Q: The target is a heme NO-binding domain-containing protein from Bacteroidota, possibly a single domain of it: MYGIINKAIEGLVTENFGSEKWDQIKVQSGIKEDRFLSNDHYEDATTYQLIGAASHVLGISQNEILLAFGKYWILNTGHQHYGTLMHAGGTSLKEFLLNLPNFHSRVMLIYPSITPPDFKVFTITDKELHLYYYSTRPGLTYFAEGLIVGLAESFQETIAVVLLQQRVGERDPDIFKISWV

The starting design is a 93-residue minibinder: MSARERRLERLAAFLRREVANGGRVYFVMRKGKKKARLLLELIREPDGSARVVASFNGRRFTARVPAGASPREAIREQVDRGIRALRRWLRAD

This is the structural model for those sequences.
Amino acid sequence: MYGIINKAIEGLVTENFGSEKWDQIKVQSGIKEDRFLSNDHYEDATTYQLIGAASHVLGISQNEILLAFGKYWILNTGHQHYGTLMHAGGTSLKEFLLNLPNFHSRVMLIYPSITPPDFKVFTITDKELHLYYYSTRPGLTYFAEGLIVGLAESFQETIAVVLLQQRVGERDPDIFKISWV
Amino acid sequence: MSARERRLERLAAFLRREVANGGRVYFVMRKGKKKARLLLELIREPDGSARVVASFNGRRFTARVPAGASPREAIREQVDRGIRALRRWLRAD
Repeated sequence: MYGIINKAIEGLVTENFGSEKWDQIKVQSGIKEDRFLSNDHYEDATTYQLIGAASHVLGISQNEILLAFGKYWILNTGHQHYGTLMHAGGTSLKEFLLNLPNFHSRVMLIYPSITPPDFKVFTITDKELHLYYYSTRPGLTYFAEGLIVGLAESFQETIAVVLLQQRVGERDPDIFKISWV
Repeated sequence: MSARERRLERLAAFLRREVANGGRVYFVMRKGKKKARLLLELIREPDGSARVVASFNGRRFTARVPAGASPREAIREQVDRGIRALRRWLRAD
């Protein structure tokens, strides 16, 4: 993953728990890096080690950390770097999500990676979408939910998210139902 | 009933329905620079019991549901708690 992702994990931890907790997490993770450079590429294992160590040190489940991180990514790191493009033309969350599969460059805005995920989005009703999340990276279901929640907050919209299916194998999607009032 | 109260009742109904269907519901509202964030969810436990969690601006409240009991009353209670917190927030200057 790009170093900007690992820097965002550092930002999440330092802003909510302080730099002393971040130092403990680095030690617990066993990572060798003193710092992360945004445009450098790091092994995926580094990111997973940081999440696991954060869960251990903070006493918070990995799922809760992943969800918080996905939300933080959109609202802080993603907005800082890509916010204008996310909101160009005054789009709604529904419009953004429906267009997400058609614009690979928009996927790269919210998930900059050599192997970005694939999304499929299906309209069920005027108040309900199903979002299919395909990734080569396991264990990111709640990170993907965090991205959805961060986008909803960015558009100032209230949503419900239901995990209809959690992936089992690499070729299986996580499936989210997204609904509005 | 006022227009605001009608909107809060529609929100309450949405929250009850979606939480009962196993959803996590994320509510966000802005008032100037201030935000109200409400999260509601039903968490099922391996032993067949459940928890209904309401969080308003980070403050969490949990209602426990014994194994074999319907979560419906706990959901109603936590939704009502969330709506009361939101109503109080809307009245604050």

How does it sit on the target?

A: All structures and binding effects here are computed predictions, with no experimental measurement behind them. The binder's first strand pairs with a target strand, the backbones of R24 and Y26 hydrogen bonding to target V161 and I159. From its first helix, F14 rests against target I159, A160, S179, W180 and V181. Salt bridges join binder E18 to target K177, R24 to target E145, K35 and R37 to target E153, and R60 to target E64. This design is the baseline until a variant beats it and takes its place.

Q: How does V to W at position 25 of the binder compare with the baseline?

A: It probably underperforms it by a wide margin. V25, in the first strand, lies against target A160, and with tryptophan the binder cannot be placed reliably on the target. The large ring may leave the paired strands too little room to meet.

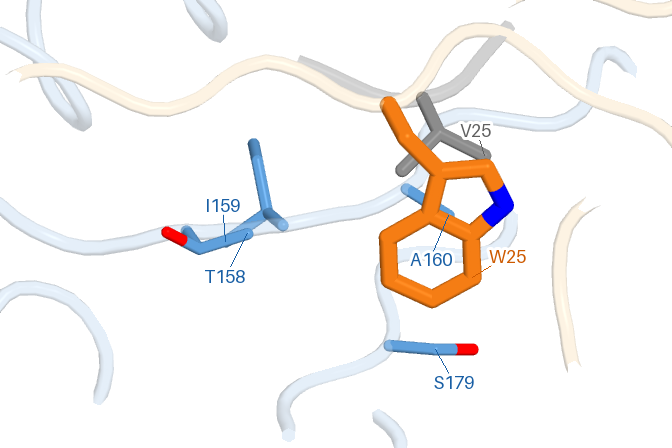
V to W at position 25 near target T158, I159, A160 and S179, with the old side chain gray, the new one orange and target residues blue. In every panel, a dashed line is a polar contact in that particular model; the discussion ignores those that don't recur across predictions.

Q: How does V to Y at position 25 look for binding?

A: Very poor; predicted binding deteriorates sharply. Again no dependable bound arrangement emerges, so there are no new contacts to inspect. Both aromatic replacements fare badly, which suggests that the space by target A160 suits a compact side chain. V25 stays.

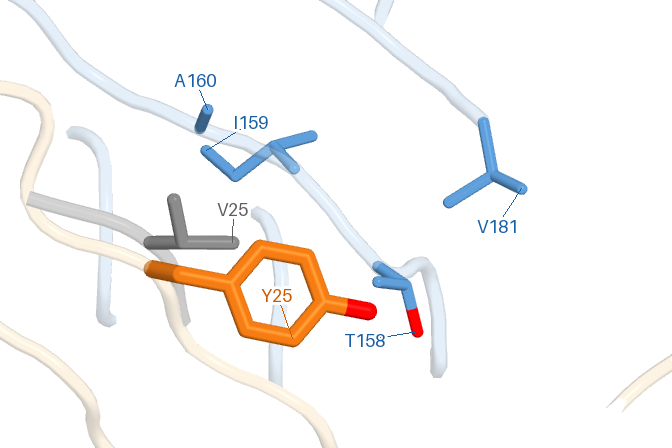
V to Y at position 25, with target T158, I159, A160 and V181.

Q: True or false: F to K at position 14 changes binding very little.

A: False; modelled binding deteriorates. Of the broad target patch that F14 covers from the first helix, lysine reaches only V181, and the salt bridge from binder E18 to target K177 also disappears. A flexible, charged chain is probably a poor substitute for a flat ring over this largely nonpolar surface.

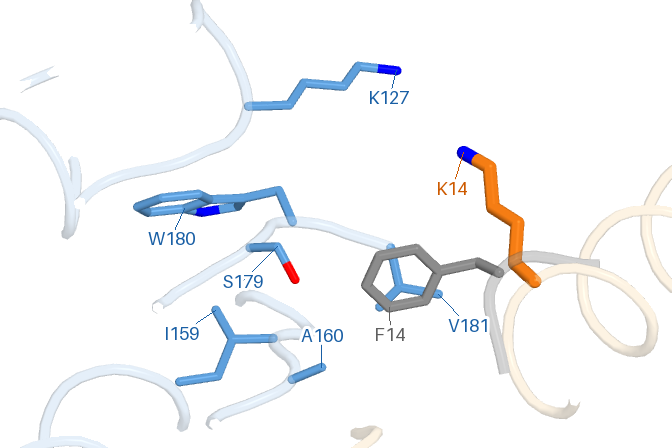
F to K at position 14, with target K127, I159, A160, S179, W180 and V181.

Q: How does R to Y at position 7 fare against the baseline?

A: It probably outperforms it. R7, in the first helix, has no lasting contact with the target, whereas tyrosine grazes target T158 and V181. The touch is light, but the ring may extend the surface covered beside binder F14. Y7 joins the baseline.

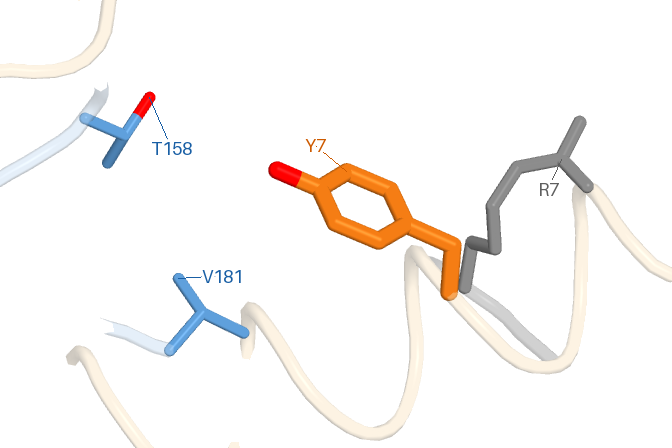
R to Y at position 7, with target T158 and V181.

Q: What is the outlook for E to D at position 18?

A: Very poor; computed binding falls steeply. This first-helix residue keeps its salt bridge to target K177 but leans on target V162 instead of A160. Elsewhere, binder Y26 loses its hydrogen bond to target E145 and its contact with V161, and binder V28 parts from target Q156. In this baseline, reaching K177 with a shorter acid may shift the strand. E18 stays.

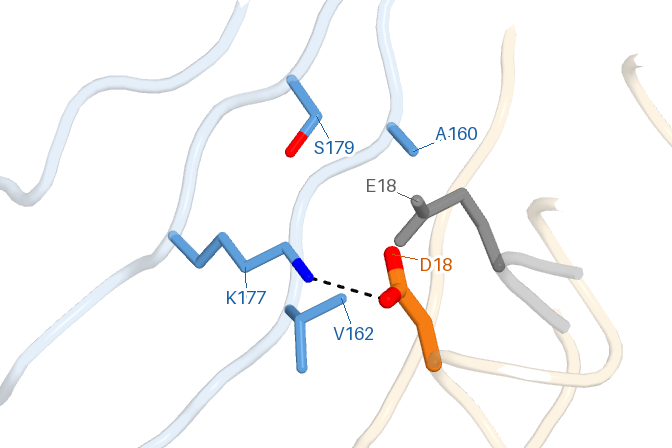
E to D at position 18, with target A160, V162, K177 and S179.

Q: True or false: E to Q at position 18 makes little difference to binding.

A: False; binding is predicted to weaken. Glutamine still lies against target A160, but the salt bridge to target K177 is gone. Since the two side chains are about the same size, the missing negative charge is the likely cause.

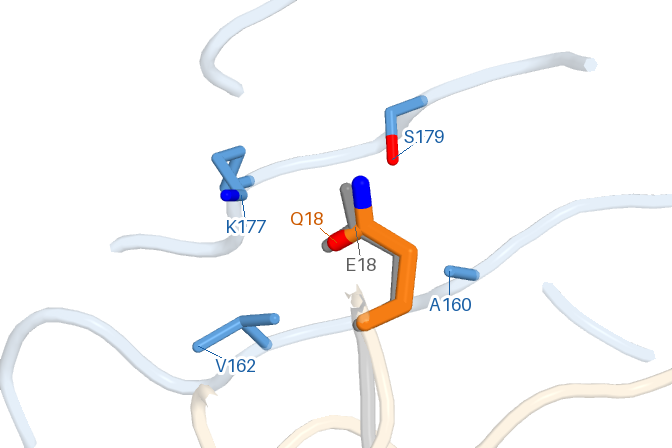
E to Q at position 18, with target A160, V162, K177 and S179.

Q: How does R to P at position 30 measure up to the baseline?

A: It probably does better. Both residues rest against target Q156, so the contacts don't explain the gain. Proline restricts the backbone and might hold this end of the first strand in a suitable shape. P30 is carried forward with Y7.

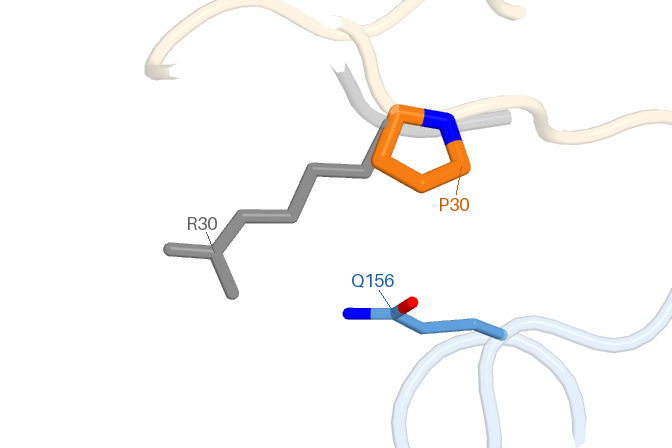
R to P at position 30, with target Q156.

Q: How does R to P at position 10 look for binding?

A: Very poor; a large loss is expected. Arginine and proline each just brush target V181, so the cause probably lies within the binder. Proline lacks the backbone hydrogen bond donor that a helix relies on, and here it may distort the helix carrying Y7, F14 and E18.

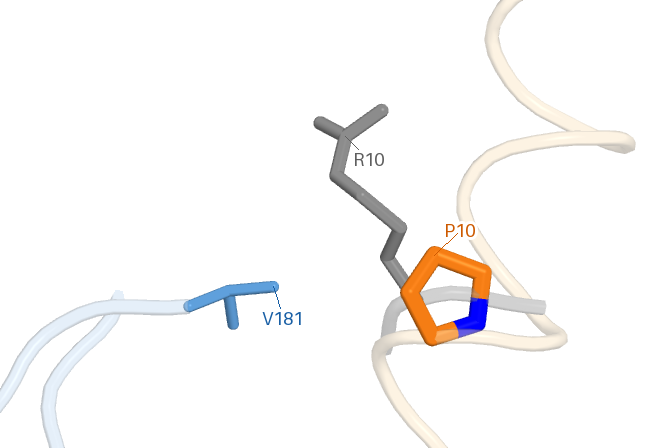
R to P at position 10, with target V181.

Q: True or false: Y to F at position 26 leaves binding much as it is.

A: False; predicted binding declines. In the baseline, this first-strand tyrosine hydrogen bonds to target E145 and nestles against V149, I159 and V161. Phenylalanine keeps only V149 among those contacts, and its backbone hydrogen bond goes to target V161 instead of I159. The hydroxyl seems to help seat the ring by giving it a polar partner.

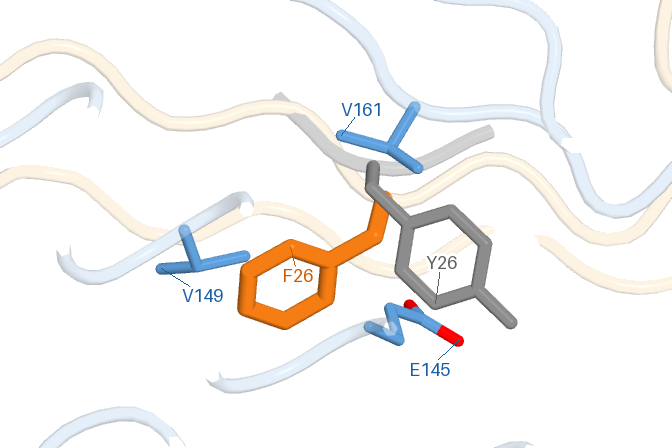
Y to F at position 26, with the old binder laid onto the new pose, beside target E145, V149 and V161.

Q: How does L to F at position 11 compare with the baseline?

A: It probably underperforms it. L11, in the first helix, lightly meets target T158 and V181, while phenylalanine settles against T158 alone. The contacts give no clear reason, though the rigid ring may fit less easily between the helix and the target.

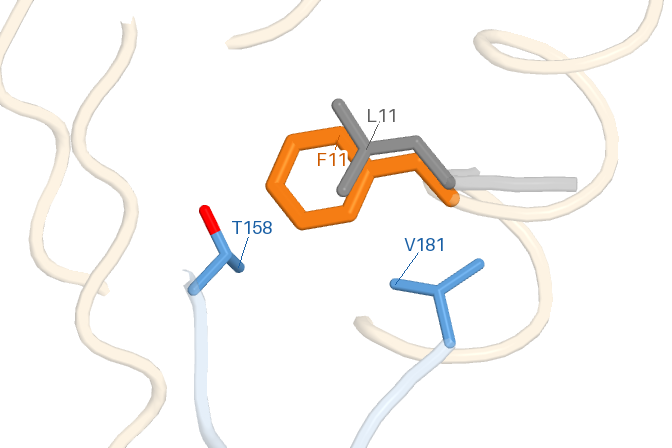
L to F at position 11, with target T158 and V181.

Q: What are the prospects for Y to T at position 7?

A: Very poor; modelled binding is much weaker. Y7 now lies against target V181, and threonine holds no consistent contact. Binder R24 also loses touch with target Y142, and a new hydrogen bond from binder E18 to target S179 does not compensate. Threonine is probably too short, and its branched shape is less suited to a helix.

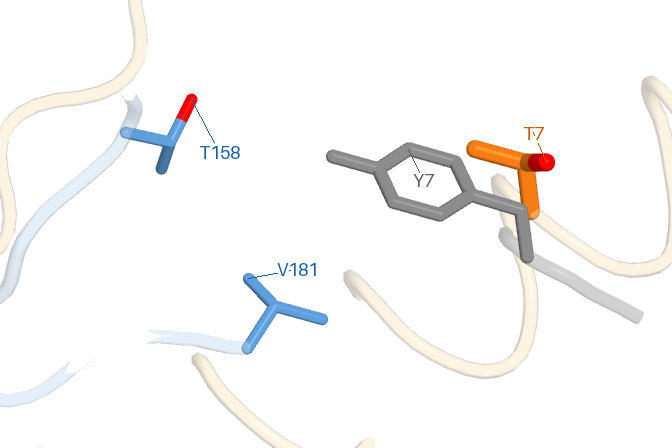
Y to T at position 7, with target T158 and V181.

Q: True or false: A to P at position 67 changes binding very little.

A: True, according to the prediction. The position lies in a binder loop, and neither residue engages the target. The loop appears to tolerate proline without benefit, and the baseline keeps A67.

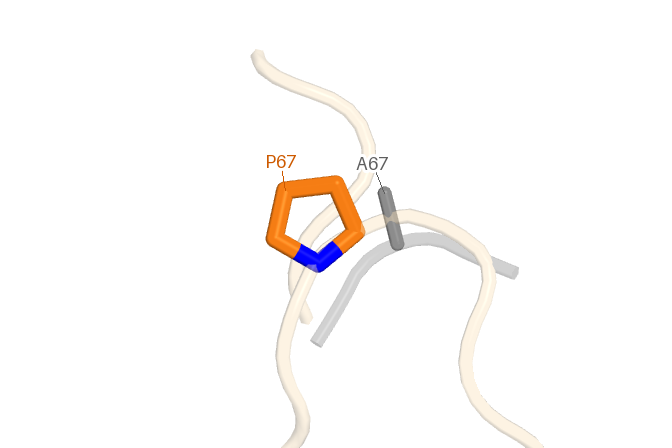
A to P at position 67, with no target residue near enough to be drawn.

Q: How does V to K at position 28 fare against the baseline?

A: It probably falls far short. V28, in the first strand, fits against target E153, Q156 and E157, with a backbone hydrogen bond to T158. Lysine keeps only E153 and forms a salt bridge with it, while binder K35 loses its own bridge to that residue. The new charge seems merely to displace an existing partner, at the cost of valine's close fit.

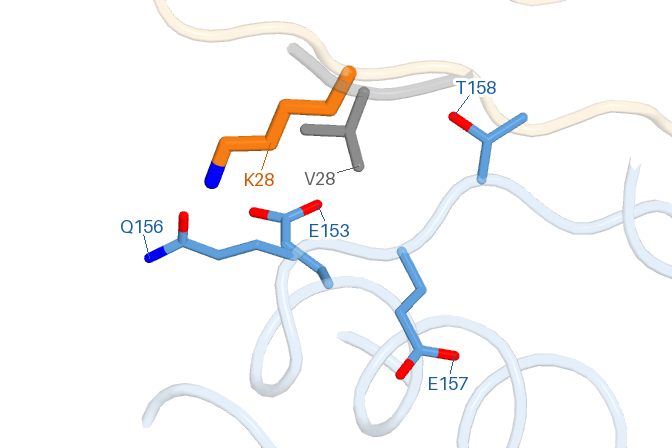
V to K at position 28, with target E153, Q156, E157 and T158.

Q: How does R to Y at position 24 look for binding?

A: Very poor; computed binding deteriorates greatly. From the first strand, R24 lies along target Y142 and forms a salt bridge with E145. Tyrosine only skims target L67 and E145. This spot appears to call for arginine's combination of reach and positive charge.

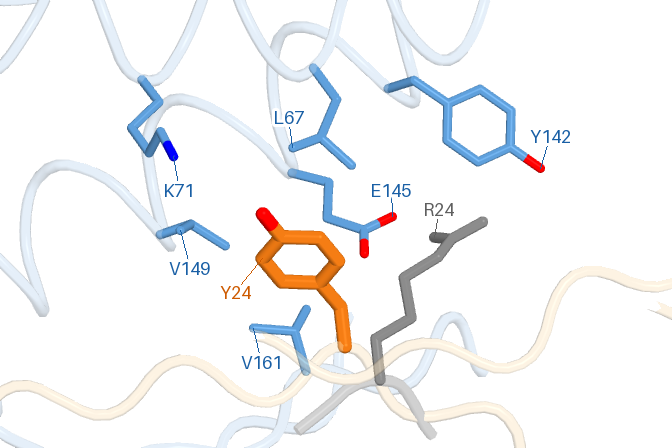
R to Y at position 24, with target L67, K71, Y142, E145, V149 and V161.

Q: True or false: G to A at position 22 has little effect on binding.

A: False; predicted binding improves. G22, at the end of the first helix, has no regular target partner. Alanine makes glancing contact with target V162 and L163, and binder F27 gains a contact with target V181. The methyl group may both fill a little space and steady the helix. A22 joins Y7 and P30 in the baseline.

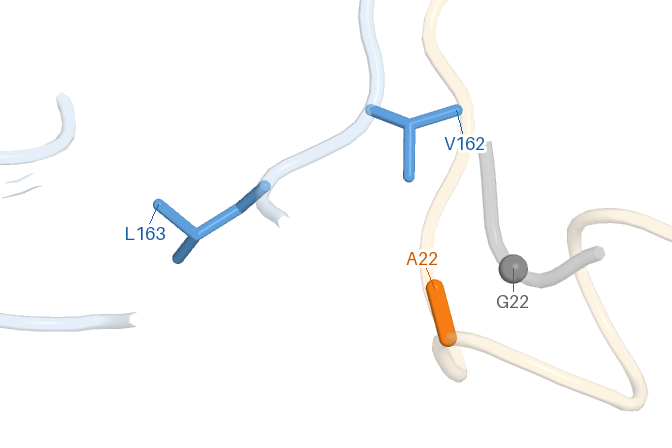
G to A at position 22, with target V162 and L163.

Q: How does Y to W at position 7 measure up to the baseline?

A: It probably matches it. Y7 here rests on target V181 and hydrogen bonds to its backbone, and tryptophan keeps the contact without the bond. Given the weaker predictions for arginine and threonine, an aromatic ring seems to matter more than that hydrogen bond. Y7 stays.

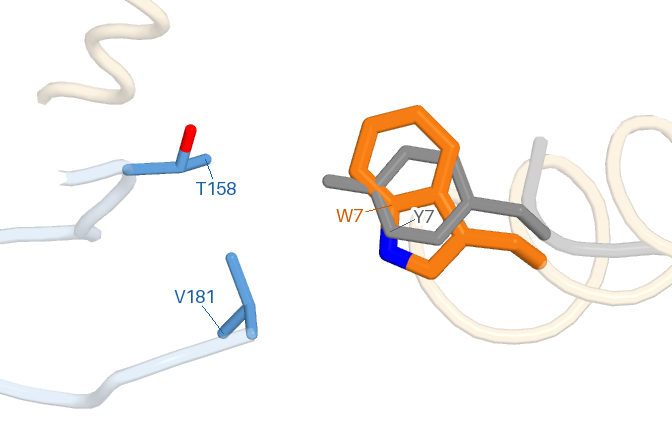
Y to W at position 7, with target T158 and V181.

Q: How does E to D at position 18 look on the present baseline?

A: Unremarkable, with predicted binding about unchanged. Both acids touch target V162 and form the salt bridge to K177, although binder F14 loses contact with target A160. The same change is very costly before P30 and A22 are present, so its effect seems to depend on the surrounding design. Glutamate already sits by V162 here, which may leave less to rearrange. E18 stays.

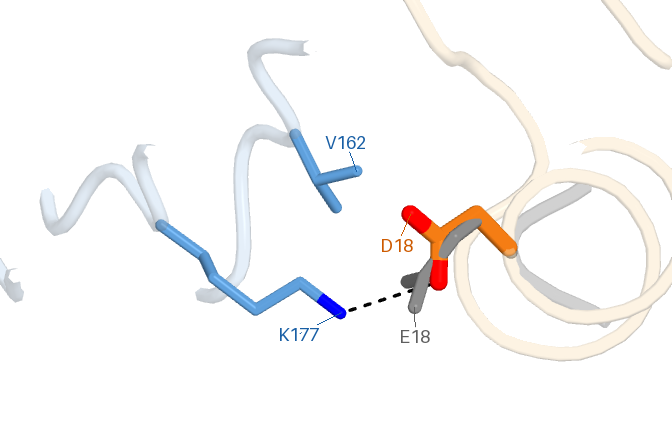
E to D at position 18, with target V162 and K177.

Q: Which design is best overall?

A: The one combining R to Y at position 7, G to A at position 22 and R to P at position 30. It is predicted to bind far better than the start, and its interface is modelled with confidence.

Its sequence is: MSARERYLERLAAFLRREVANAGRVYFVMPKGKKKARLLLELIREPDGSARVVASFNGRRFTARVPAGASPREAIREQVDRGIRALRRWLRAD

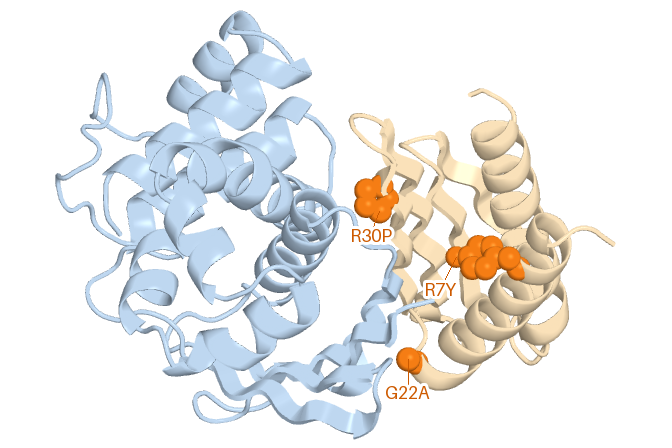
The whole final complex, with the target pale blue, the binder pale orange and the side chains that differ from the start as orange spheres.

Q: What does this target want from a binder?

A: The predictions favor a binder strand paired with the target's I159 to V161 stretch, in the best design through the backbones of Y26 and V28. Along that strand they favor arginine at 24 for target Y142 and E145, compact valines at 25 and 28, and proline at 30 beside target Q156. At 26 they prefer tyrosine, whose ring meets target V149 and whose hydrogen bond partner is target K71 in the best design and E145 at the start.

On the binder's first helix, they favor aromatic rings at 7 and 14 and leucine at 11, all gathered around target V181, with alanine over glycine at 22. Position 18 does best with an acid facing target K177, and glutamate is the safer choice across baselines. Salt bridges from binder R37 and R60 to target E153 and E64 complete the modelled interface, though no variant tests them directly.

The changes to avoid, as predicted, are bulky rings at 25, phenylalanine at 11 or 26, lysine at 14 or 28, a short side chain such as threonine at 7, loss of the charge at 18 or 24, and proline inside the first helix.